# Side-chain replacements in an antibody Fv modelled against ribosomal protein uS9

The target was small ribosomal subunit protein uS9: MAENQYYGTGRRKSSAARVFIKPGNGKIVINQRSLEQYFGRETARMVVRQPLELVDMVEKLDLYITVKGGGISGQAGAIRHGITRALMEYDESLRGELRKAGFVTRDARQVERKKVGLRKARRRPQFSKR

The starting Fv, with each chain numbered sequentially: VH: EVKLVESGGGLVKPGGSLKLSCAASGFSVSNYKMSWIRQTPEKRLEWVATITRWLGLTYYPDSVKGRFTISKDNARNTLYLQMSSLRSGDTALYYCTRSREGLNAMDVWGQGTTVTVSS VL: DVLMTQTPLSLPVSLGDQASISCRSSQSSQNPNLNNFLEWYLQKPGQSPKLLIYKVSNRFSGVPDRFSGSGSGTDFTLKISRVEAEDLGVYYCFQSLRSTKTFGSGTKLEIK

Structures and effects on binding alike came from computed models of the complex, not from measurement.

## VH K33->G + VH R53->W + VL S99->Y

In the starting design, the initial template, VH K33 formed a salt bridge with target D56, VH R53 made a backbone hydrogen bond to target E53, and VL S99 grazed D56. (Residues without a VH or VL label belong to the target.) In our computational screen, the three replacements were predicted to weaken binding greatly. No reliable pose emerged. Removing the lysine's charge was a plausible cause, though either new aromatic ring could have contributed.

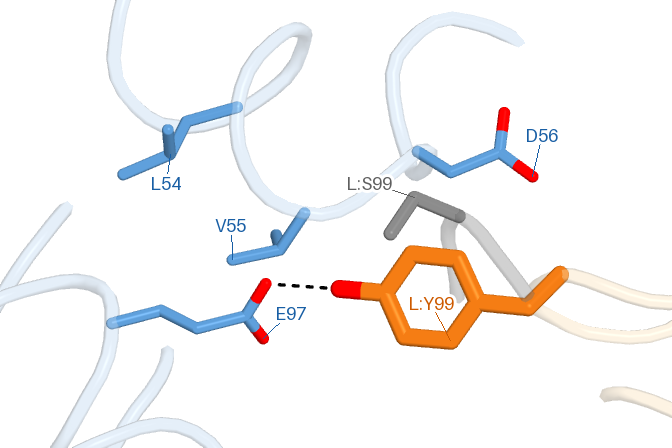
VL S99->Y near L54, V55, D56 and E97, with the old side chain gray, the new one orange and target residues blue. Throughout, dashed lines are the polar contacts of just the one model drawn; a bond that most other predictions lack is treated as absent in the text.

## VH R53->I + VH L57->G + VL S29->Q

VH R53 bonded to E53 through the backbone, VH L57 lay against E53 and L54, and VL S29 had no persistent contact. This variant probably bound far less strongly than the template. The complex could not be modelled with confidence. Glycine in place of leucine and a branched isoleucine may both have unsettled CDR-H2, the loop that held E53.

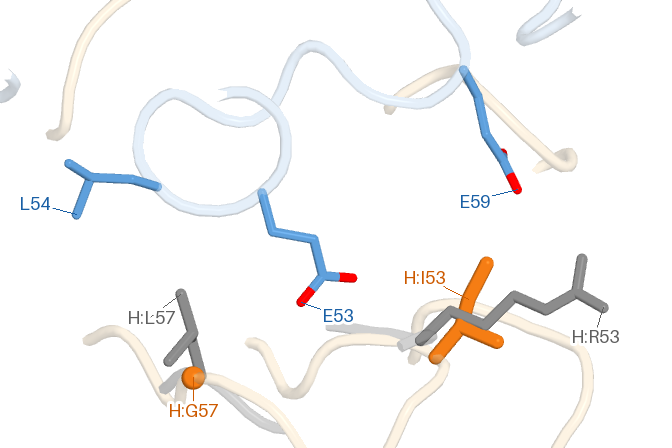
VH L57->G and VH R53->I near E53, L54 and E59, superimposed on the template's pose.

## VH T52->S + VL S99->R

VH T52 hydrogen-bonded to E53, while VL S99 only brushed D56. Against the target, this form was predicted to perform better than the template, and it became the new template. VH S52 preserved the hydrogen bond, and VL R99 lay against V55 and formed a salt bridge with E97. The arginine's reach to a new acidic partner seemed the likelier source of the gain, although it was not tested alone. Meanwhile, VH Y59 lost its bond to the L54 backbone.

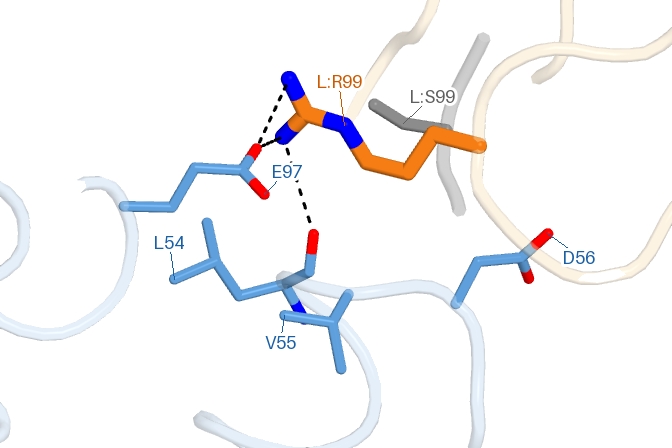
VL S99->R beside L54, V55, D56 and E97.

## VH S52->V + VH G102->R

VH S52 supplied a hydrogen bond to E53, and VH G102 lightly touched N25 and E59. The replacements left the binder's predicted hold looser, and the template was retained. VH V52 merely rested against E53, while VH R102 met N25 without forming a salt bridge. Valine resembles the original threonine in shape but lacks its hydroxyl, so the missing bond offered a reasonable explanation.

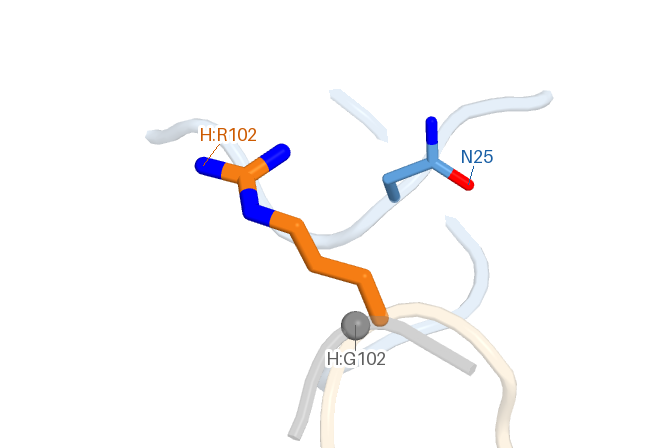
VH G102->R beside N25.

## VH S52->K + VH W54->F + VL N33->Y

Alongside the VH S52 bond to E53, VH W54 covered M46, R49 and E53 and made a backbone bond to E53. VL N33 hydrogen-bonded to N4 and touched P23. With these replacements engineered in, the Fv was expected to be a much looser partner. No dependable pose was found. Lysine might have been too long for the serine's place, and phenylalanine offered less surface than tryptophan, but neither idea could be checked.

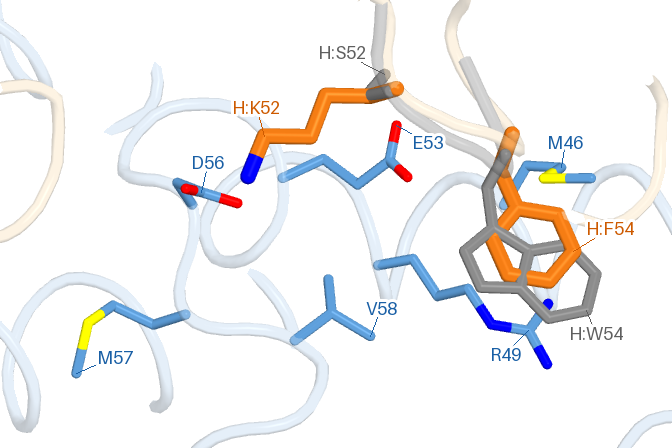
VH W54->F and VH S52->K, overlaid on the template's pose, with M46, R49, E53, D56, M57 and V58.

## VH Y59->W + VL N31->Q

VH Y59 bonded to the E53 backbone and leaned on D56. VL N31 hydrogen-bonded to Y6 and to the backbone of Y90, against which it also packed. The screen predicted essentially unchanged binding, so the template stayed. VH W59 kept only the D56 contact, and VL Q31 had no lasting partner. The lost hydrogen bonds apparently mattered little, or were offset by added contact between VL R99 and E97.

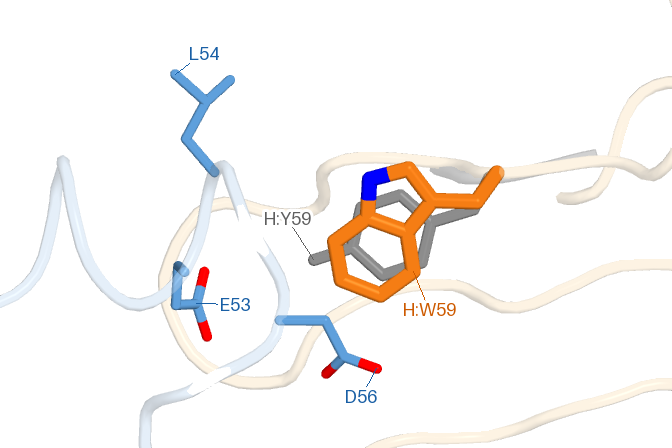
VH Y59->W with E53, L54 and D56.

## VH L55->M + VL N31->Q

VH L55 lay across M46, Q50 and E53 and made a backbone bond to E53, while VL N31 engaged Y6 and Y90. The variant probably bound about as strongly as the template and was not adopted. VH M55 gave up M46 but retained the other contacts, as might be expected of a similarly sized hydrophobic residue. VL Q31 only skimmed Y90 and D91, again suggesting that the asparagine's bonds were dispensable.

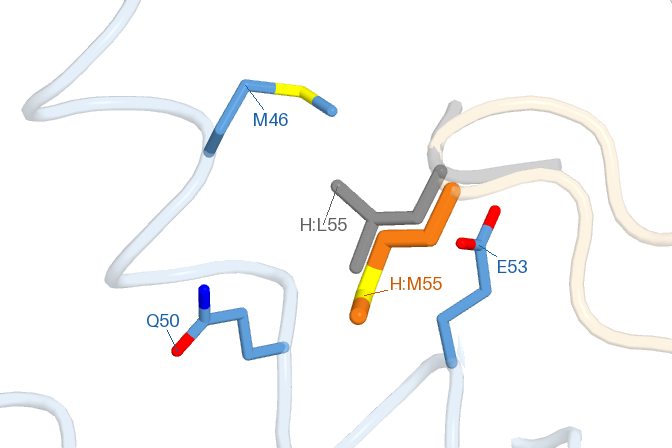
VH L55->M against M46, Q50 and E53.

## VH S52->N + VL N31->I

Both original residues made hydrogen bonds, VH S52 to E53 and VL N31 to Y6 and Y90. In the models, this form performed far worse than the template. Each new side chain touched the same partners without bonding to them. In addition, VH R53 lost its backbone bond to E53, VH W54 its packing there, and VL L34 its contact with Y90. Since the VL N31 bonds had seemed expendable, disruption around E53 was the stronger suspect.

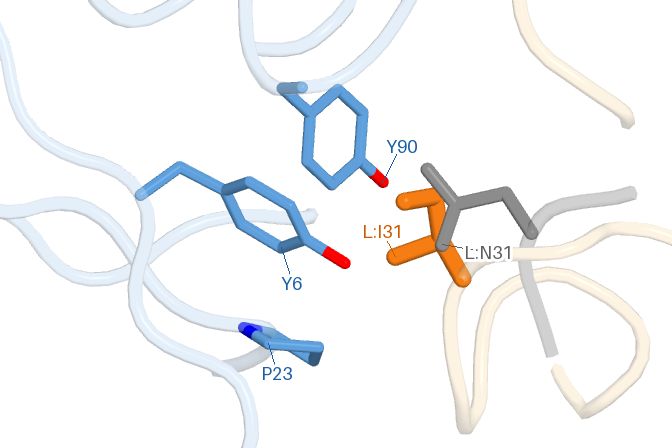
VL N31->I near Y6, P23 and Y90.

## VH K33->P + VH Y59->V

VH K33 paired with D56, close to the like charge of K60, and VH Y59 contacted D56 and the E53 backbone. Replacing both left the computed hold much looser. Neither proline nor valine kept a steady contact, and neighbouring CDR-H2 contacts shifted. D56 had lost a countercharge and an aromatic neighbour at once, which probably accounted for much of the decline.

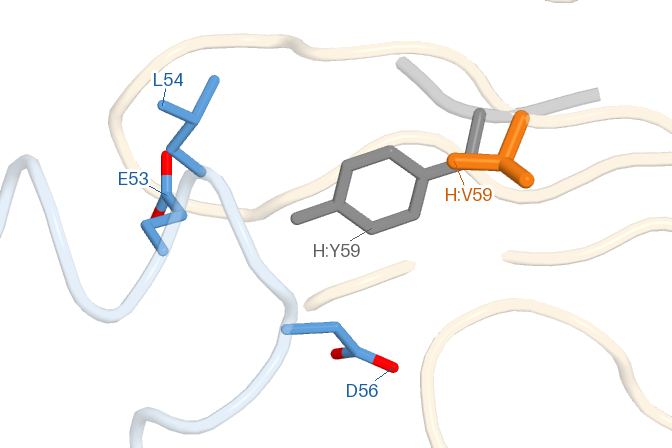
VH Y59->V with E53, L54 and D56.

## VH K33->N + VH R100->Y

VH K33 made the salt bridge to D56, whereas VH R100 had no regular target contact. Built into the Fv, this pair was predicted to make it a far looser partner. Neither new residue engaged the target, and the VH R53 bond to E53 and the VL N31 bond to Y6 disappeared. A short, neutral asparagine could not reproduce the lysine's ion pair, though an indirect effect of VH Y100 on CDR-H3 remained possible.

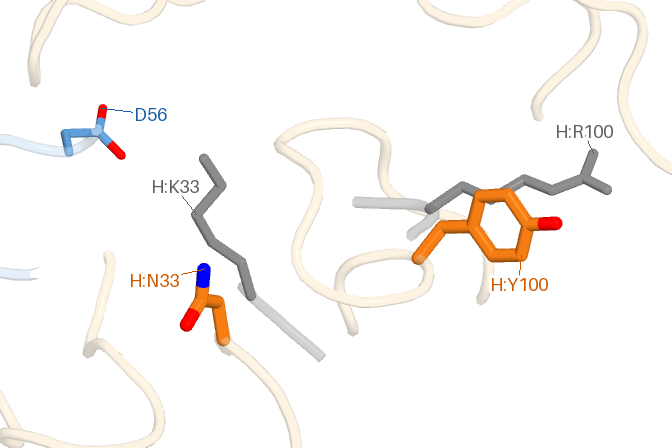
VH K33->N and VH R100->Y, shown with D56.

## VH G102->L + VL F37->L

VH G102 sat at the edge of N25 and E59, and VL F37 lay against K60. In the screen, the two leucines were predicted to weaken binding markedly. VH L102 scarcely met N25, VL L37 still touched K60, and VL L97 lost a backbone bond to K60. These modest changes did not fully explain the result. CDR-H3 may have needed glycine's flexibility, or K60 a flat aromatic face.

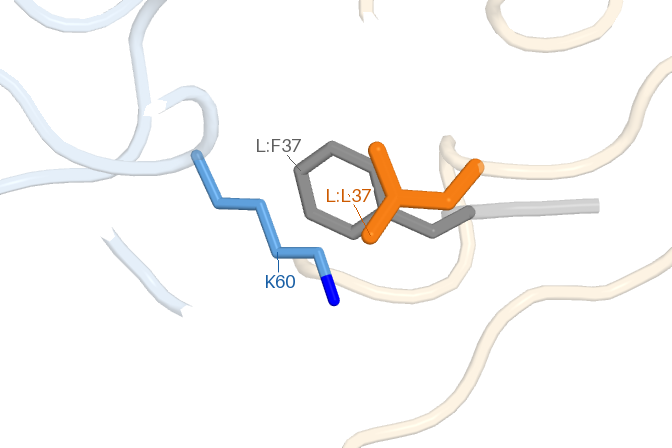
VL F37->L beside K60.

## VL N33->V + VL S96->Y

VL N33 bonded to N4 and touched P23, and VL S96 made a backbone hydrogen bond to K60. The variant probably bound much less strongly. VL V33 retained only P23, while VL Y96 kept the backbone bond, packed against K60 and added a hydrogen bond to D56. The contacts gave no clear reason for so large a loss, although a bulky ring may have been hard to accommodate there.

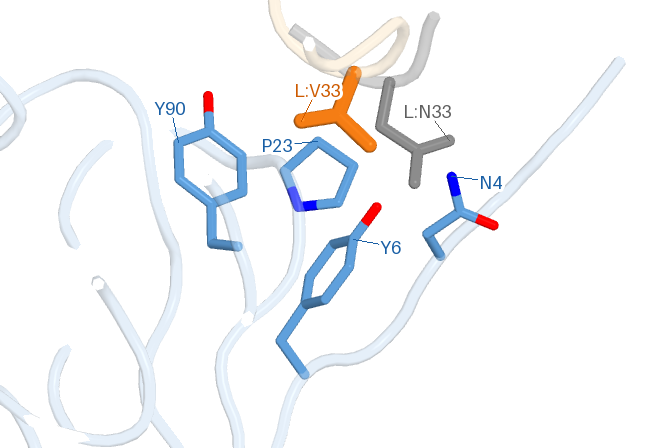
VL N33->V among N4, Y6, P23 and Y90.

## VH R53->W + VH L55->K

Both original residues made backbone bonds to E53, and VH L55 also covered M46, Q50 and E53. Against the target, this form was computed to perform far worse than the template. It yielded no trustworthy pose. Lysine put a charge where leucine and methionine had fitted, near the target's R49, and tryptophan removed a positive charge near acidic residues. Either could have been responsible.

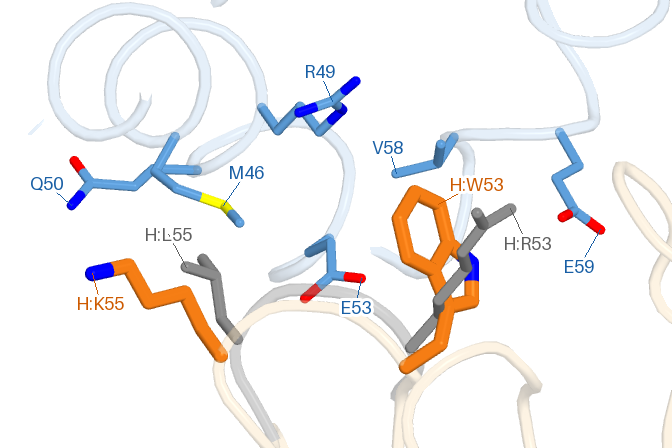
VH R53->W and VH L55->K, placed on the template's pose, with M46, R49, Q50, E53, V58 and E59.

## VH E101->P + VL N33->S

VH E101 made glancing contact with E59, and VL N33 engaged N4 and P23. The replacements left the predicted hold tighter, and both entered the template. VH P101 still only brushed E59. VL S33 kept P23 and exchanged the N4 hydrogen bond for one to Y90. Removing a carboxylate near E59 may have relieved repulsion, and proline may have stiffened CDR-H3, but the serine's share could not be separated.

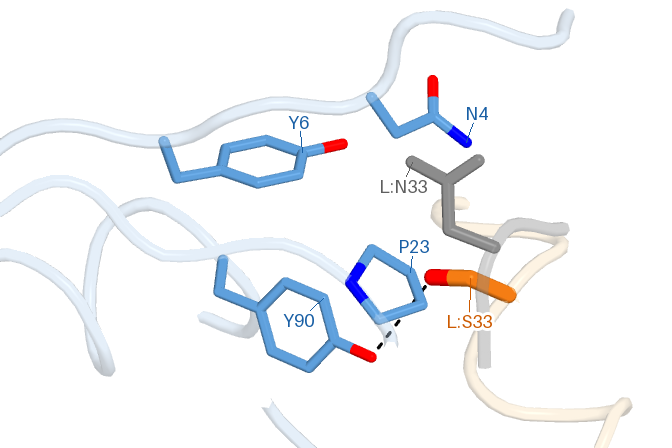
VL N33->S among N4, Y6, P23 and Y90.

## VH N104->D + VL P32->K + VL S33->G

VH N104 rested against E59 and K60. VL P32 had no stable contact, and VL S33 touched P23 and bonded to Y90. With all three replacements installed, the Fv was expected to be a tighter partner, and they were carried forward. VH D104 formed a salt bridge with K60 while still touching E59, despite the nearby negative charge of D56. VL K32 and VL G33 only grazed the target, so the new ion pair was the most evident explanation, though not an isolated one.

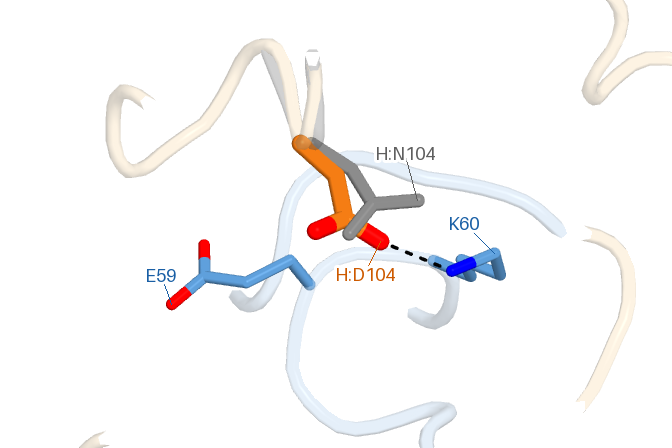
VH N104->D beside E59 and K60.

## VH S52->Y + VH W54->V + VL R98->Y

VH S52 and VH W54 both bonded to E53, the tryptophan also covering R49 and E53, and VL R98 paired with D91. The screen predicted a severe weakening of binding. No convincing pose was obtained. The variant had enlarged a small residue, shrunk a broad aromatic one and removed a salt-bridging charge, and any of these might have sufficed.

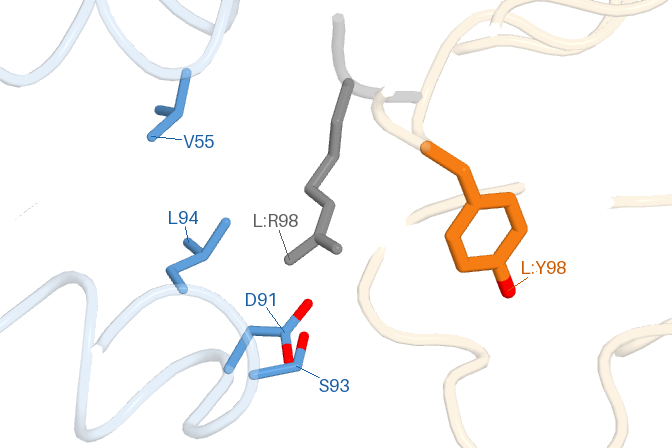
VL R98->Y, superimposed on the template's pose, near V55, D91, S93 and L94.

## VH S52->R + VL F37->Y

VH S52 hydrogen-bonded to E53, and VL F37 supported K60. This variant probably bound far less strongly than the template. VH R52 formed salt bridges with E53, D56 and E59, and VL Y37 kept K60 while bonding to the G24 backbone. However, VH R53 and VH W54 lost their backbone bonds to E53, and VH R53 lost a salt bridge with E59. The long arginine apparently won its ion pairs at the expense of the close fit of CDR-H2.

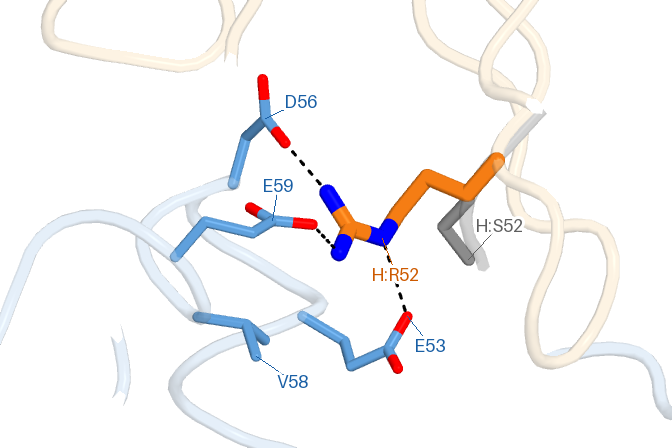
VH S52->R with E53, D56, V58 and E59.

## The resulting design and the target's preferences

The best design combined VH T52->S + VH E101->P + VH N104->D + VL P32->K + VL S33->G + VL S99->R. It was predicted to bind far better than the starting Fv, with a confidently modelled interface.

Its sequence was: VH: EVKLVESGGGLVKPGGSLKLSCAASGFSVSNYKMSWIRQTPEKRLEWVATISRWLGLTYYPDSVKGRFTISKDNARNTLYLQMSSLRSGDTALYYCTRSRPGLDAMDVWGQGTTVTVSS VL: DVLMTQTPLSLPVSLGDQASISCRSSQSSQNKGLNNFLEWYLQKPGQSPKLLIYKVSNRFSGVPDRFSGSGSGTDFTLKISRVEAEDLGVYYCFQSLRRTKTFGSGTKLEIK

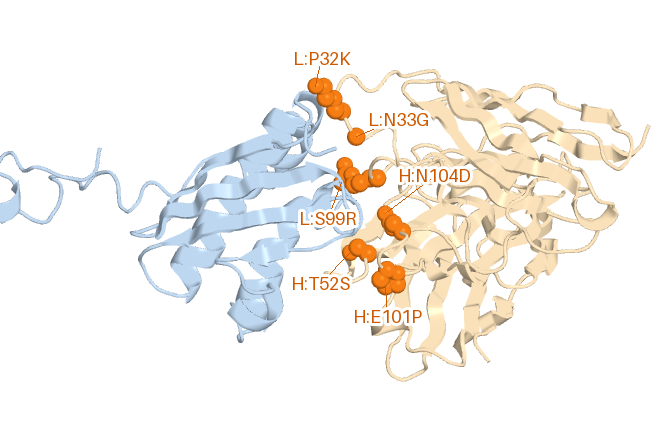
The final complex, with the target pale blue, the binder pale orange and side chains differing from the start as orange spheres.

The predictions favored a close fit of CDR-H2 around the helical residue E53. This involved a small hydroxyl side chain at VH 52, backbone bonds from VH R53, W54 and L55, and broad or hydrophobic side chains at VH 54, 55 and 57. Methionine appeared acceptable at VH 55, as did tryptophan in place of VH Y59.

Around this centre, the models favored matched charges: VH K33 and VL K101 for D56, VH R53 for E59, VL R98 for D91, VL R99 for E97, and VH D104 for K60. K60 also rested on VL F37 and bonded to VL S96 through the backbone. The hydrogen bonds from VL 31 and 33 seemed less important, and a neutral residue at VH 101 accompanied a predicted gain.

Because replacements were always combined, the cautions remained inferences. The predictions argued against anything but serine or threonine at VH 52, against removing VH K33, VH R53 or VH W54, and against enlarging VH G102 or VL S96. Above all, they disfavored new contacts gained at the cost of the backbone bonds to E53.